The target is antibiotic biosynthesis monooxygenase from Bacillus: MFIVTNTLYIKIDCENEVLQALKQYYPSPNTLGFINIEVSYTKRVRDTTEFFIRTLWKTQEDYREWLTYQKESTTITWQQQIQPYIISSKSNAVQLH

The starting design is a 78-residue helical minibinder: NEVDWASLSFRERVEFRLRGYYRSLERAKRATVGGPLEYEFYAFFLEQFLREAIEKAKERDPEVEEILKEKLAELLAQ

Computed backbone of the complex, before any changes:
């Protein structure tokens, strides 16, 4: 299995906008190789929220095919959609046995 | 405690995904920050998952189909 974790540091009170973008642009439950999504956030010091998006995939290739599909089927990606709300972000990926 | 996804049956894959969604819903109910928005988010994905899994179960596992219909009804009643 393959795990992708996106950590976002977002502007105060923008959590709903991020969640709505995920509902619209992230993989649906029937996306090939997609297993689950987990989202959580906590308030941080001084007007920021730390947002965690963890997705579980059958394989890394399934994730890459979905990324390609997203670019081909939309004019902007979910990352571009949320850019106005982000202070900073990082992405991490782990292959599981 | 990693799961070998390739070795799971249809029923086991459905059960694994359900446990994930319900764990997330329960965490959202207890959250002091952002809980209602997280709950709505997971309820949205869970409903979509249940509807699609019901359709797949019709020809694969009628017992799973019935269990999923009950869970969908419970979710919609909330």
């Amino acid at each position: 299995m393959f795990i992708v974790t996106n950590t976002l540091y977002i502007k105060i009170d923008c959590e709903n906008e991020v969640l709505q973008a995920l509902k619209q642009y992230y993989p649906s439950p029937n996306t090939l190789g997609f297993i689950n999504i987990e989202v959580s956030y906590t308030k941080r010091v001084r007007d920021t929220t730390e947002f965690f998006i963890r997705t579980l995939w059958k394989t890394q290739e399934d994730y890459r095919e979905w990324l390609t599909y997203q670019k081909e089927s939309t004019t902007i990606t979910w990352q571009q959609q949320i850019q106005p709300y982000i202070i900073s972000s990082k992405s991490n990926a782990v292959q599981l046995h | 405690n990693e799961v070998d996804w390739a070795s799971l049956s249809f029923r086991e894959r459905v059960e694994f995904r359900l446990r994930g969604y319900y764990r997330s819903l329960e965490r959202a109910k207890r959250a002091t920050v952002g809980g209602p928005l997280e709950y709505e988010f997971y309820a949205f994905f869970l409903e979509q998952f249940l509807r699609e899994a019901i359709e797949k179960a019709k020809e694969r596992d009628p017992e799973v189909e019935e269990i999923l219909k009950e869970k969908l009804a419970e979710l919609l009643a909330q």

The site centres on a target strand running from I35 to Y41, flanked by a helix bearing L19, L22 and K23 and a loop bearing P29 and N30. The binder meets it mainly with helices 2 and 3. All structures and outcomes here are predictions, with no binding measurements behind them. Each variant is built on and compared with the template, meaning the best design so far, and all replacements are in the binder.

## Variant 1: W5V and Y21H

W5, in helix 1, rests against target M1, I35 and K58, while Y21, in helix 2, grazes target P29, F34 and N36. Where W5V and Y21H are made, predicted affinity slips. No reliable pose emerges, so lost tryptophan packing is only a possible cause.

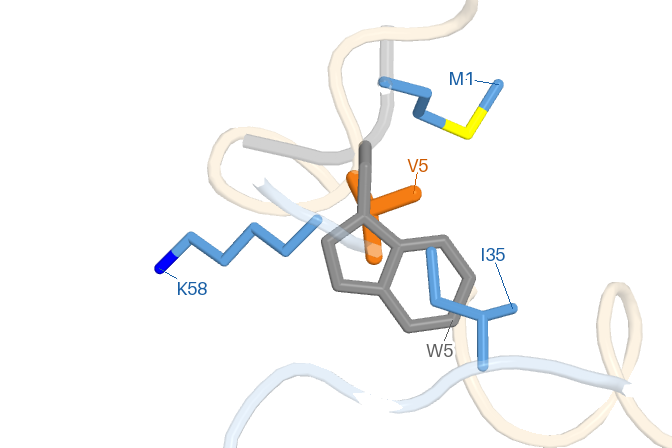
W5V laid onto the template's pose, with the old side chain gray, the new one orange and target M1, I35 and K58 blue. Throughout, dashed lines are the polar contacts of just the one model drawn; some don't hold up in repeat predictions, and the text doesn't count them.

## Variant 2: R17I and E38D

R17, in helix 2, hydrogen-bonds to the target backbone at P29 and I35. Binder E38, in helix 3, lies against target Y41. If both are replaced, the binder is expected to bind far worse. The complex cannot be modelled with confidence, and neither replacement can be singled out.

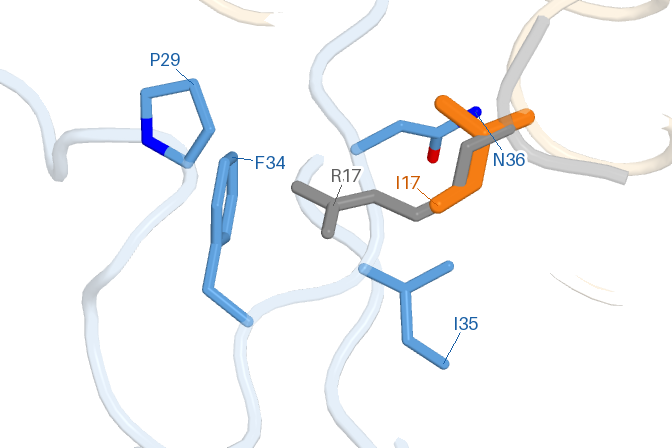
R17I beside target P29, F34, I35 and N36.

## Variant 3: E38L and E52Y

In helix 3, binder E38 touches target Y41 and binder E52 touches target N30. The prediction places this pair of replacements far above the template, and both are carried forward.

L38 reaches target L19 and V39 as well as Y41, while Y52 stays on target N30. Binder R27 gains a salt bridge to target E38, and binder G34 loses a backbone hydrogen bond to target Y41. Leucine plausibly suits this nonpolar patch better than a carboxylate, though its share of the gain is unknown.

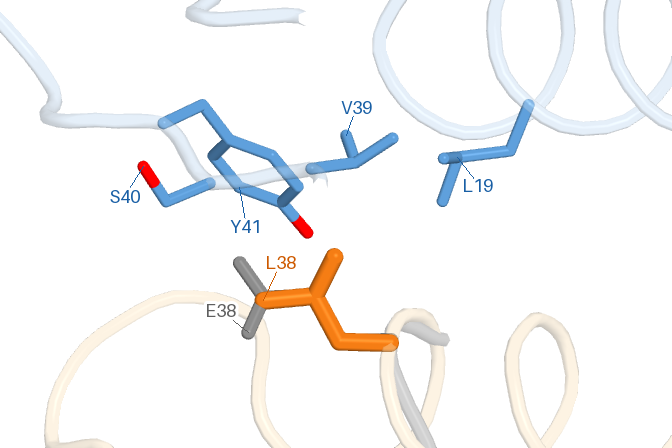
E38L among target L19, V39, S40 and Y41.

## Variant 4: L37E and F41Y

In helix 3, L37 touches target N16, and F41 nestles among target L19, L22, K23, I37 and V39. With L37E and F41Y, modelled affinity falls. The glutamate makes only glancing contact, and the tyrosine loses target I37. Added polarity at either position may fit this largely nonpolar surface poorly.

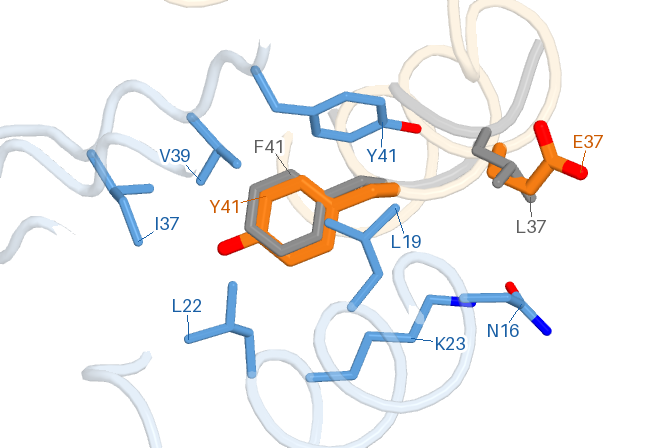
F41Y and L37E near target N16, L19, L22, K23, I37 and V39.

## Variant 5: Y42Q

Y42, in helix 3, leans on target E38 and hydrogen-bonds to the backbone of target V39. If Y42Q is made, the binder is predicted to bind better, so Q42 joins the template.

Glutamine bonds to the target backbone at both I37 and V39. Its amide can donate and accept hydrogen bonds, which probably suits the strand's exposed backbone. Binder F16, R17 and Y21 also gain contacts, while F45 leaves target P29.

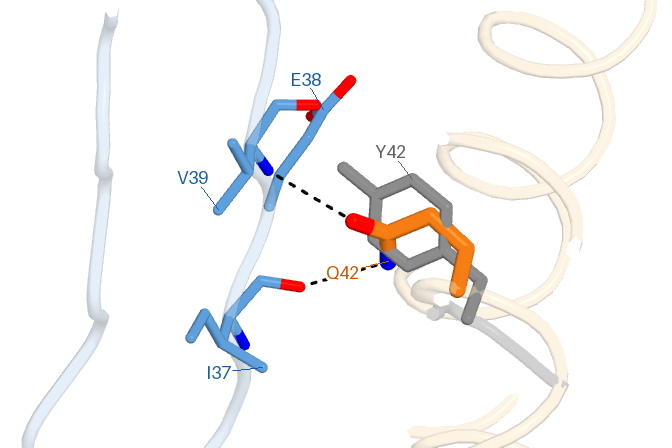
Y42Q along target I37, E38 and V39.

## Variant 6: Y21Q and F41H

Y21 now rests on target N36, and F41 fills the pocket between the target's helix and strand. The computed ranking puts this variant far below the template. Q21 only brushes target N36. H41 hydrogen-bonds to target Q20 but gives up L22, I37 and V39, suggesting that a polar bond is poor compensation for nonpolar burial.

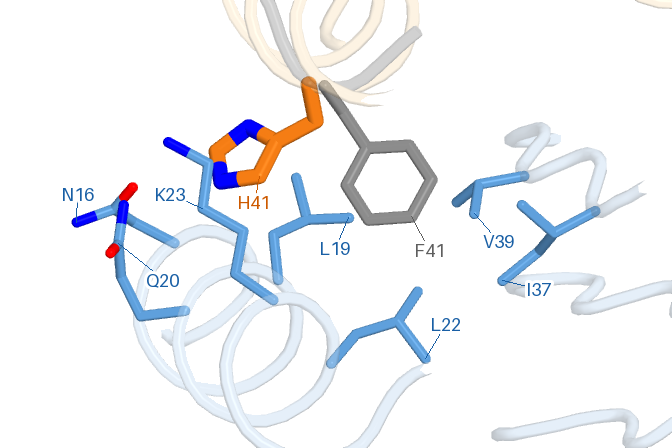
F41H with target L19, Q20, L22, K23, I37 and V39.

## Variant 7: R17I

R17 lies against target I35 and hydrogen-bonds to the target backbone at P29, F34 and I35. Where R17I is made alone, predicted affinity drops. Isoleucine keeps the I35 contact without the hydrogen bonds, and binder R13 comes near the like-charged target K58. A wholly nonpolar side chain may sit badly beside these polar backbone groups.

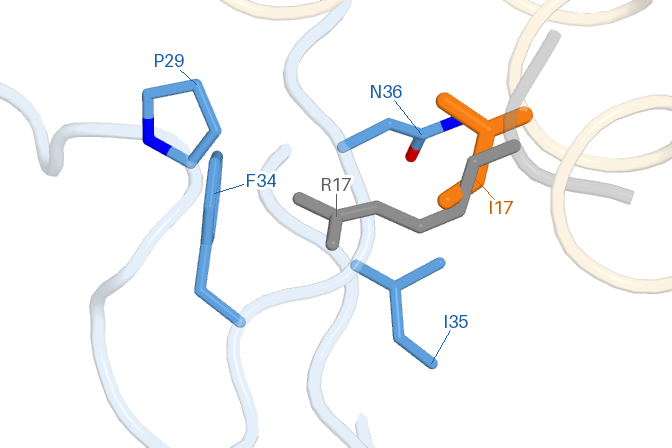
R17I facing target P29, F34, I35 and N36.

## Variant 8: L38Y and E74I

L38 covers target V39, S40 and Y41, whereas E74, in helix 4, has no lasting target contact. With both replaced, the binder is expected to bind worse. Y38 adds hydrogen bonds to the strand, and I74 stays clear of the interface. Binder F41 and Q42 both lose target I37, so the larger ring may displace helix 3.

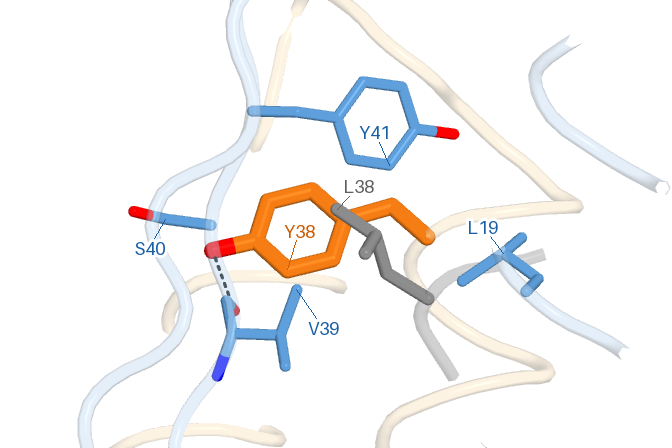
L38Y against target L19, V39, S40 and Y41.

## Variant 9: R17F, S24A, R27H and F41I

R17 bonds to the target backbone and F41 occupies the pocket. In helix 2, S24 hydrogen-bonds to target E38 and R27 forms a salt bridge with it. Modelling places the combined replacements far below the template.

F17 retains only target I35, both polar links to target E38 vanish, and I41 misses target L22, I37 and V39. Any of these losses could contribute.

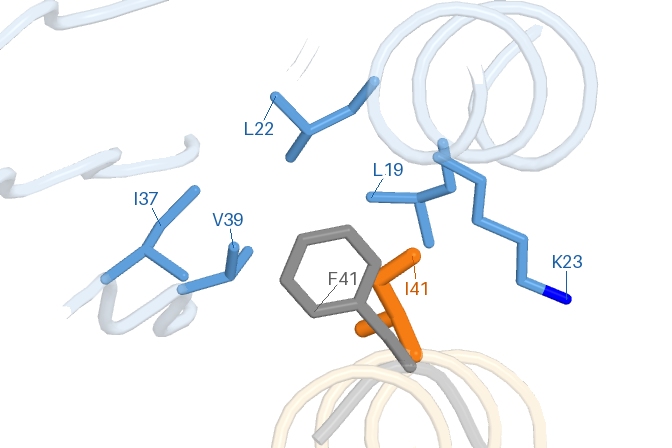
F41I amid target L19, L22, K23, I37 and V39.

## Variant 10: Y21F and L38D

Y21 touches target N36, and L38 touches target V39, S40 and Y41. Where Y21F and L38D are made, computed affinity falls steeply. F21 keeps its contact, while D38 bonds to the backbone of target Y41 but loses V39. A charge on this nonpolar patch is the likelier cause.

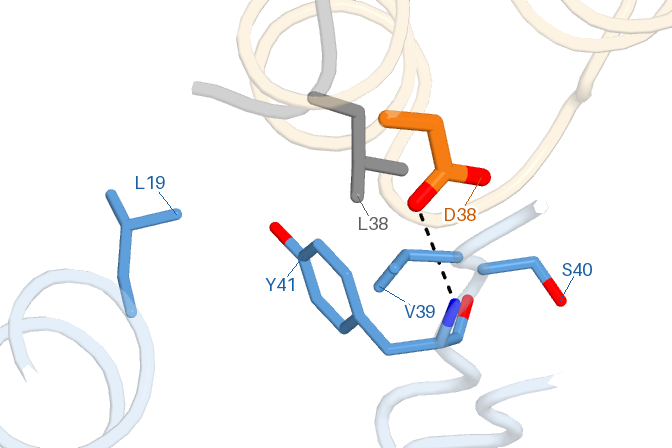
L38D beside target L19, V39, S40 and Y41.

## Variant 11: Q48Y and F49G

Q48 and F49, in helix 3, both press on target P29. If they become tyrosine and glycine, the binder is predicted to bind far worse. Y48 touches target S28 and P29, but G49 scarcely reaches the loop. Losing the phenyl ring may outweigh anything the tyrosine adds.

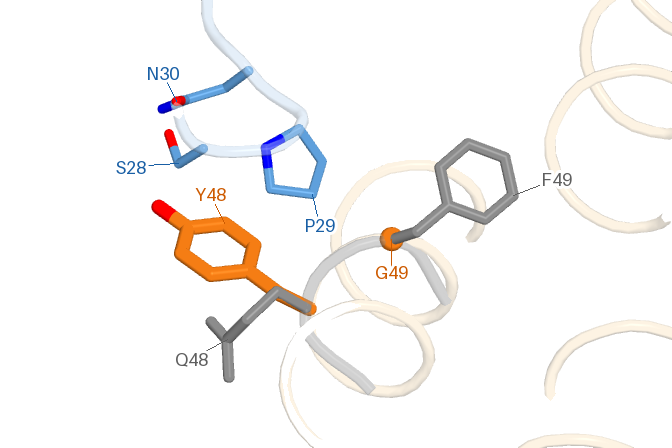
Q48Y and F49G at target S28, P29 and N30.

## Variant 12: R17T

The template's R17 bonds to the backbone of target P29, F34 and I35. The prediction puts R17T about level with the template, which keeps R17.

Like isoleucine, threonine retains only target I35 and leaves binder R13 near target K58. Lost hydrogen bonds therefore cannot by themselves explain R17I. Threonine's smaller size or hydroxyl may help, but the contacts do not settle this.

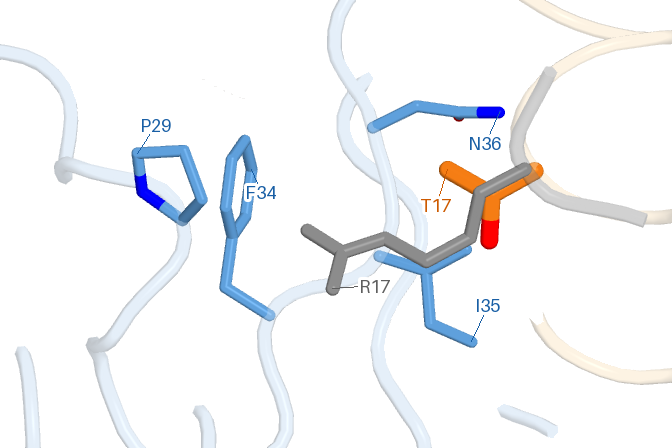
R17T near target P29, F34, I35 and N36.

## Variant 13: R27S and F45D

R27 pairs with target E38, and F45, in helix 3, lies on target K23 and I37. With R27S and F45D, modelled affinity drops sharply. S27 loses contact, D45 only grazes target I37, and binder S24 and F41 let go of target E38 and I37 respectively. The broken salt bridge and a carboxylate beside the pocket are both plausible causes.

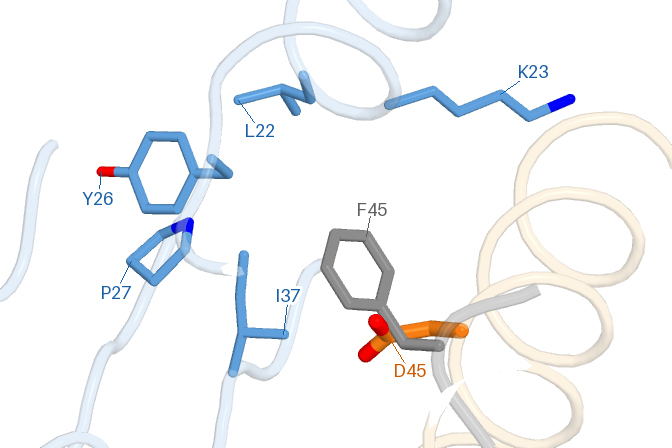
F45D with target L22, K23, Y26, P27 and I37.

## Variant 14: R17Q, V33E, Q42Y and Q48E

R17 and Q42 bond to the target backbone, loop residue V33 touches target Y41, and Q48 touches target P29. If all four are replaced, binding is expected to be far weaker.

Q17 keeps target I35, E33 shifts to target T42 and K43, and E48 stays on target P29. Y42 loses the bond to target I37. Undoing Y42Q probably accounts for part of the decline.

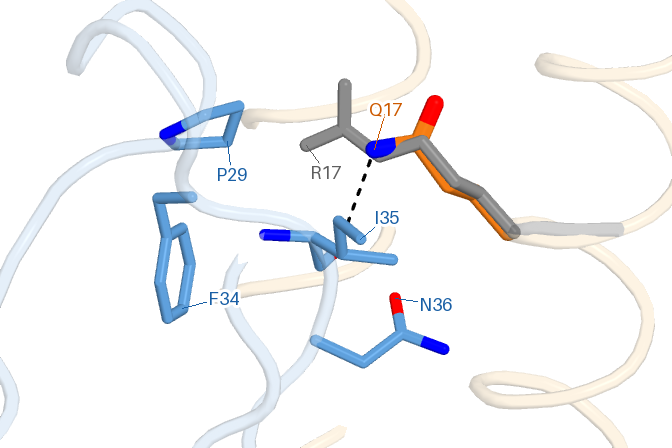
R17Q beside target P29, F34, I35 and N36.

## Variant 15: F49G

F49 rests on target P29, and this time its neighbour Q48 is unchanged. Modelling places F49G far below the template. Glycine hardly meets the proline, and its flexibility may also weaken helix 3. This replacement alone could account for the result of variant 11.

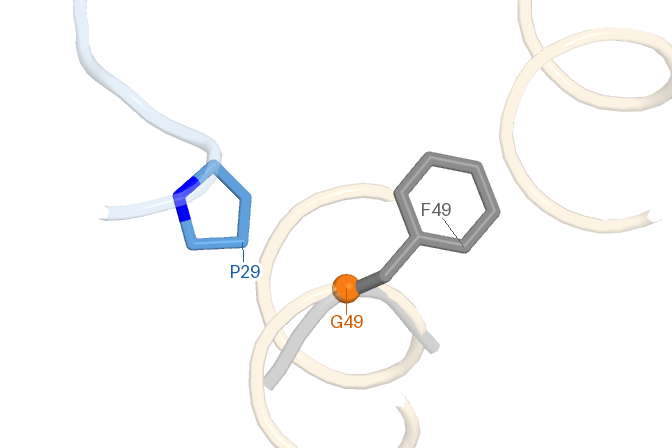
F49G opposite target P29.

## Variant 16: S24K

S24 touches and hydrogen-bonds to target E38. Where S24K is made, predicted affinity slips. Lysine forms a salt bridge with that glutamate and reaches target N36 and I37, but binder F16 loses target L56 and binder R17 loses its bond to target N36. The long side chain may crowd helix 2 against the strand.

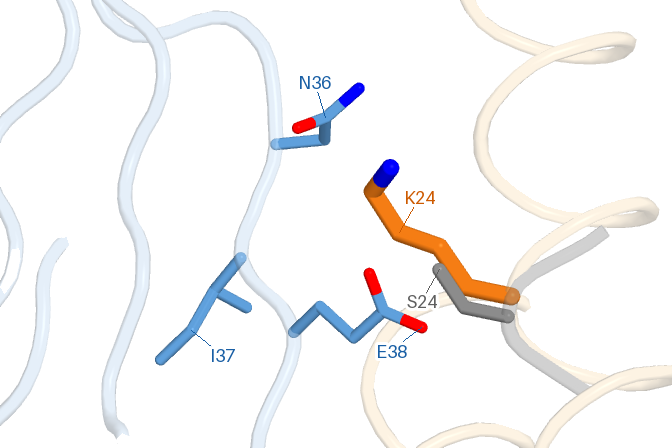
S24K over target N36, I37 and E38.

## Variant 17: V3A, G34K, L37V and F45A

V3, in helix 1, touches target M1, and loop residue G34 grazes target Y41. L37 meets target N16, and F45 meets target K23 and I37. If all four are replaced, the binder is predicted to bind better, and this variant becomes the template.

K34 forms a salt bridge with target E15 and lies against target F51, while V37 touches target N16 and L19. A3 and A45 make little or no contact, but binder L38, E40 and F44 gain target F51, Q20 and Y26 respectively. The new charge pair may help, though no replacement is tested alone.

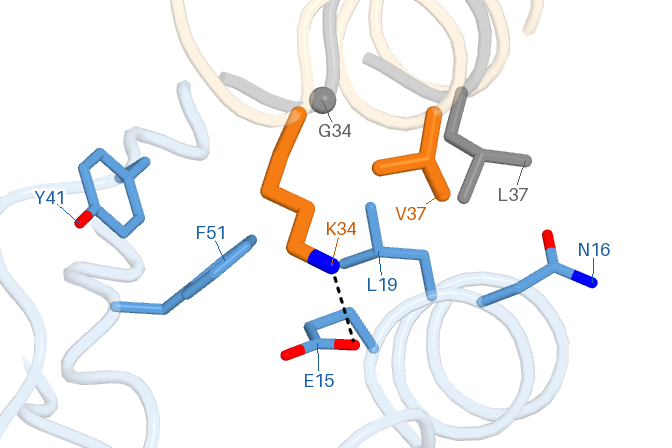
L37V and G34K near target E15, N16, L19, Y41 and F51.

## What the target wants

The best design is variant 17, which carries V3A, G34K, L37V, E38L, Y42Q, F45A and E52Y. Its interface is confidently modelled, and it is predicted to bind far better than the start.

Its sequence is: NEADWASLSFRERVEFRLRGYYRSLERAKRATVKGPVLYEFQAFALEQFLRYAIEKAKERDPEVEEILKEKLAELLAQ

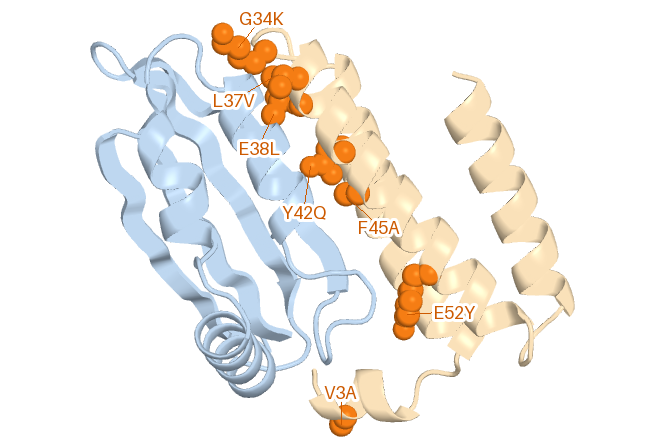
The final complex, with the target pale blue, the binder pale orange and side chains that differ from the start as orange spheres.

The predictions favor a nonpolar core on binder helix 3, with leucine at 38 over target V39 and phenylalanine at 41 between the target's helix and strand, although this evidence comes from combined replacements. Single replacements support glutamine over tyrosine at 42, where it bonds to the strand's backbone, and serine over lysine at 24. They also support phenylalanine over glycine at 49, even though F49 is not among the final model's main contacts.

Around this core, the favored design sets W5 on target M1 and I35 and Y52 on target P29 and N30, and it pairs R27 and K34 with target E38 and E15. Position 17 accepts arginine or threonine better than isoleucine, and position 45 can do without its ring, at least alongside the other final replacements.

The predictions argue against glycine at 49 and lysine at 24 and, less directly, against acidic residues at 38 or 45, tyrosine at 38, and smaller or more polar side chains at 41.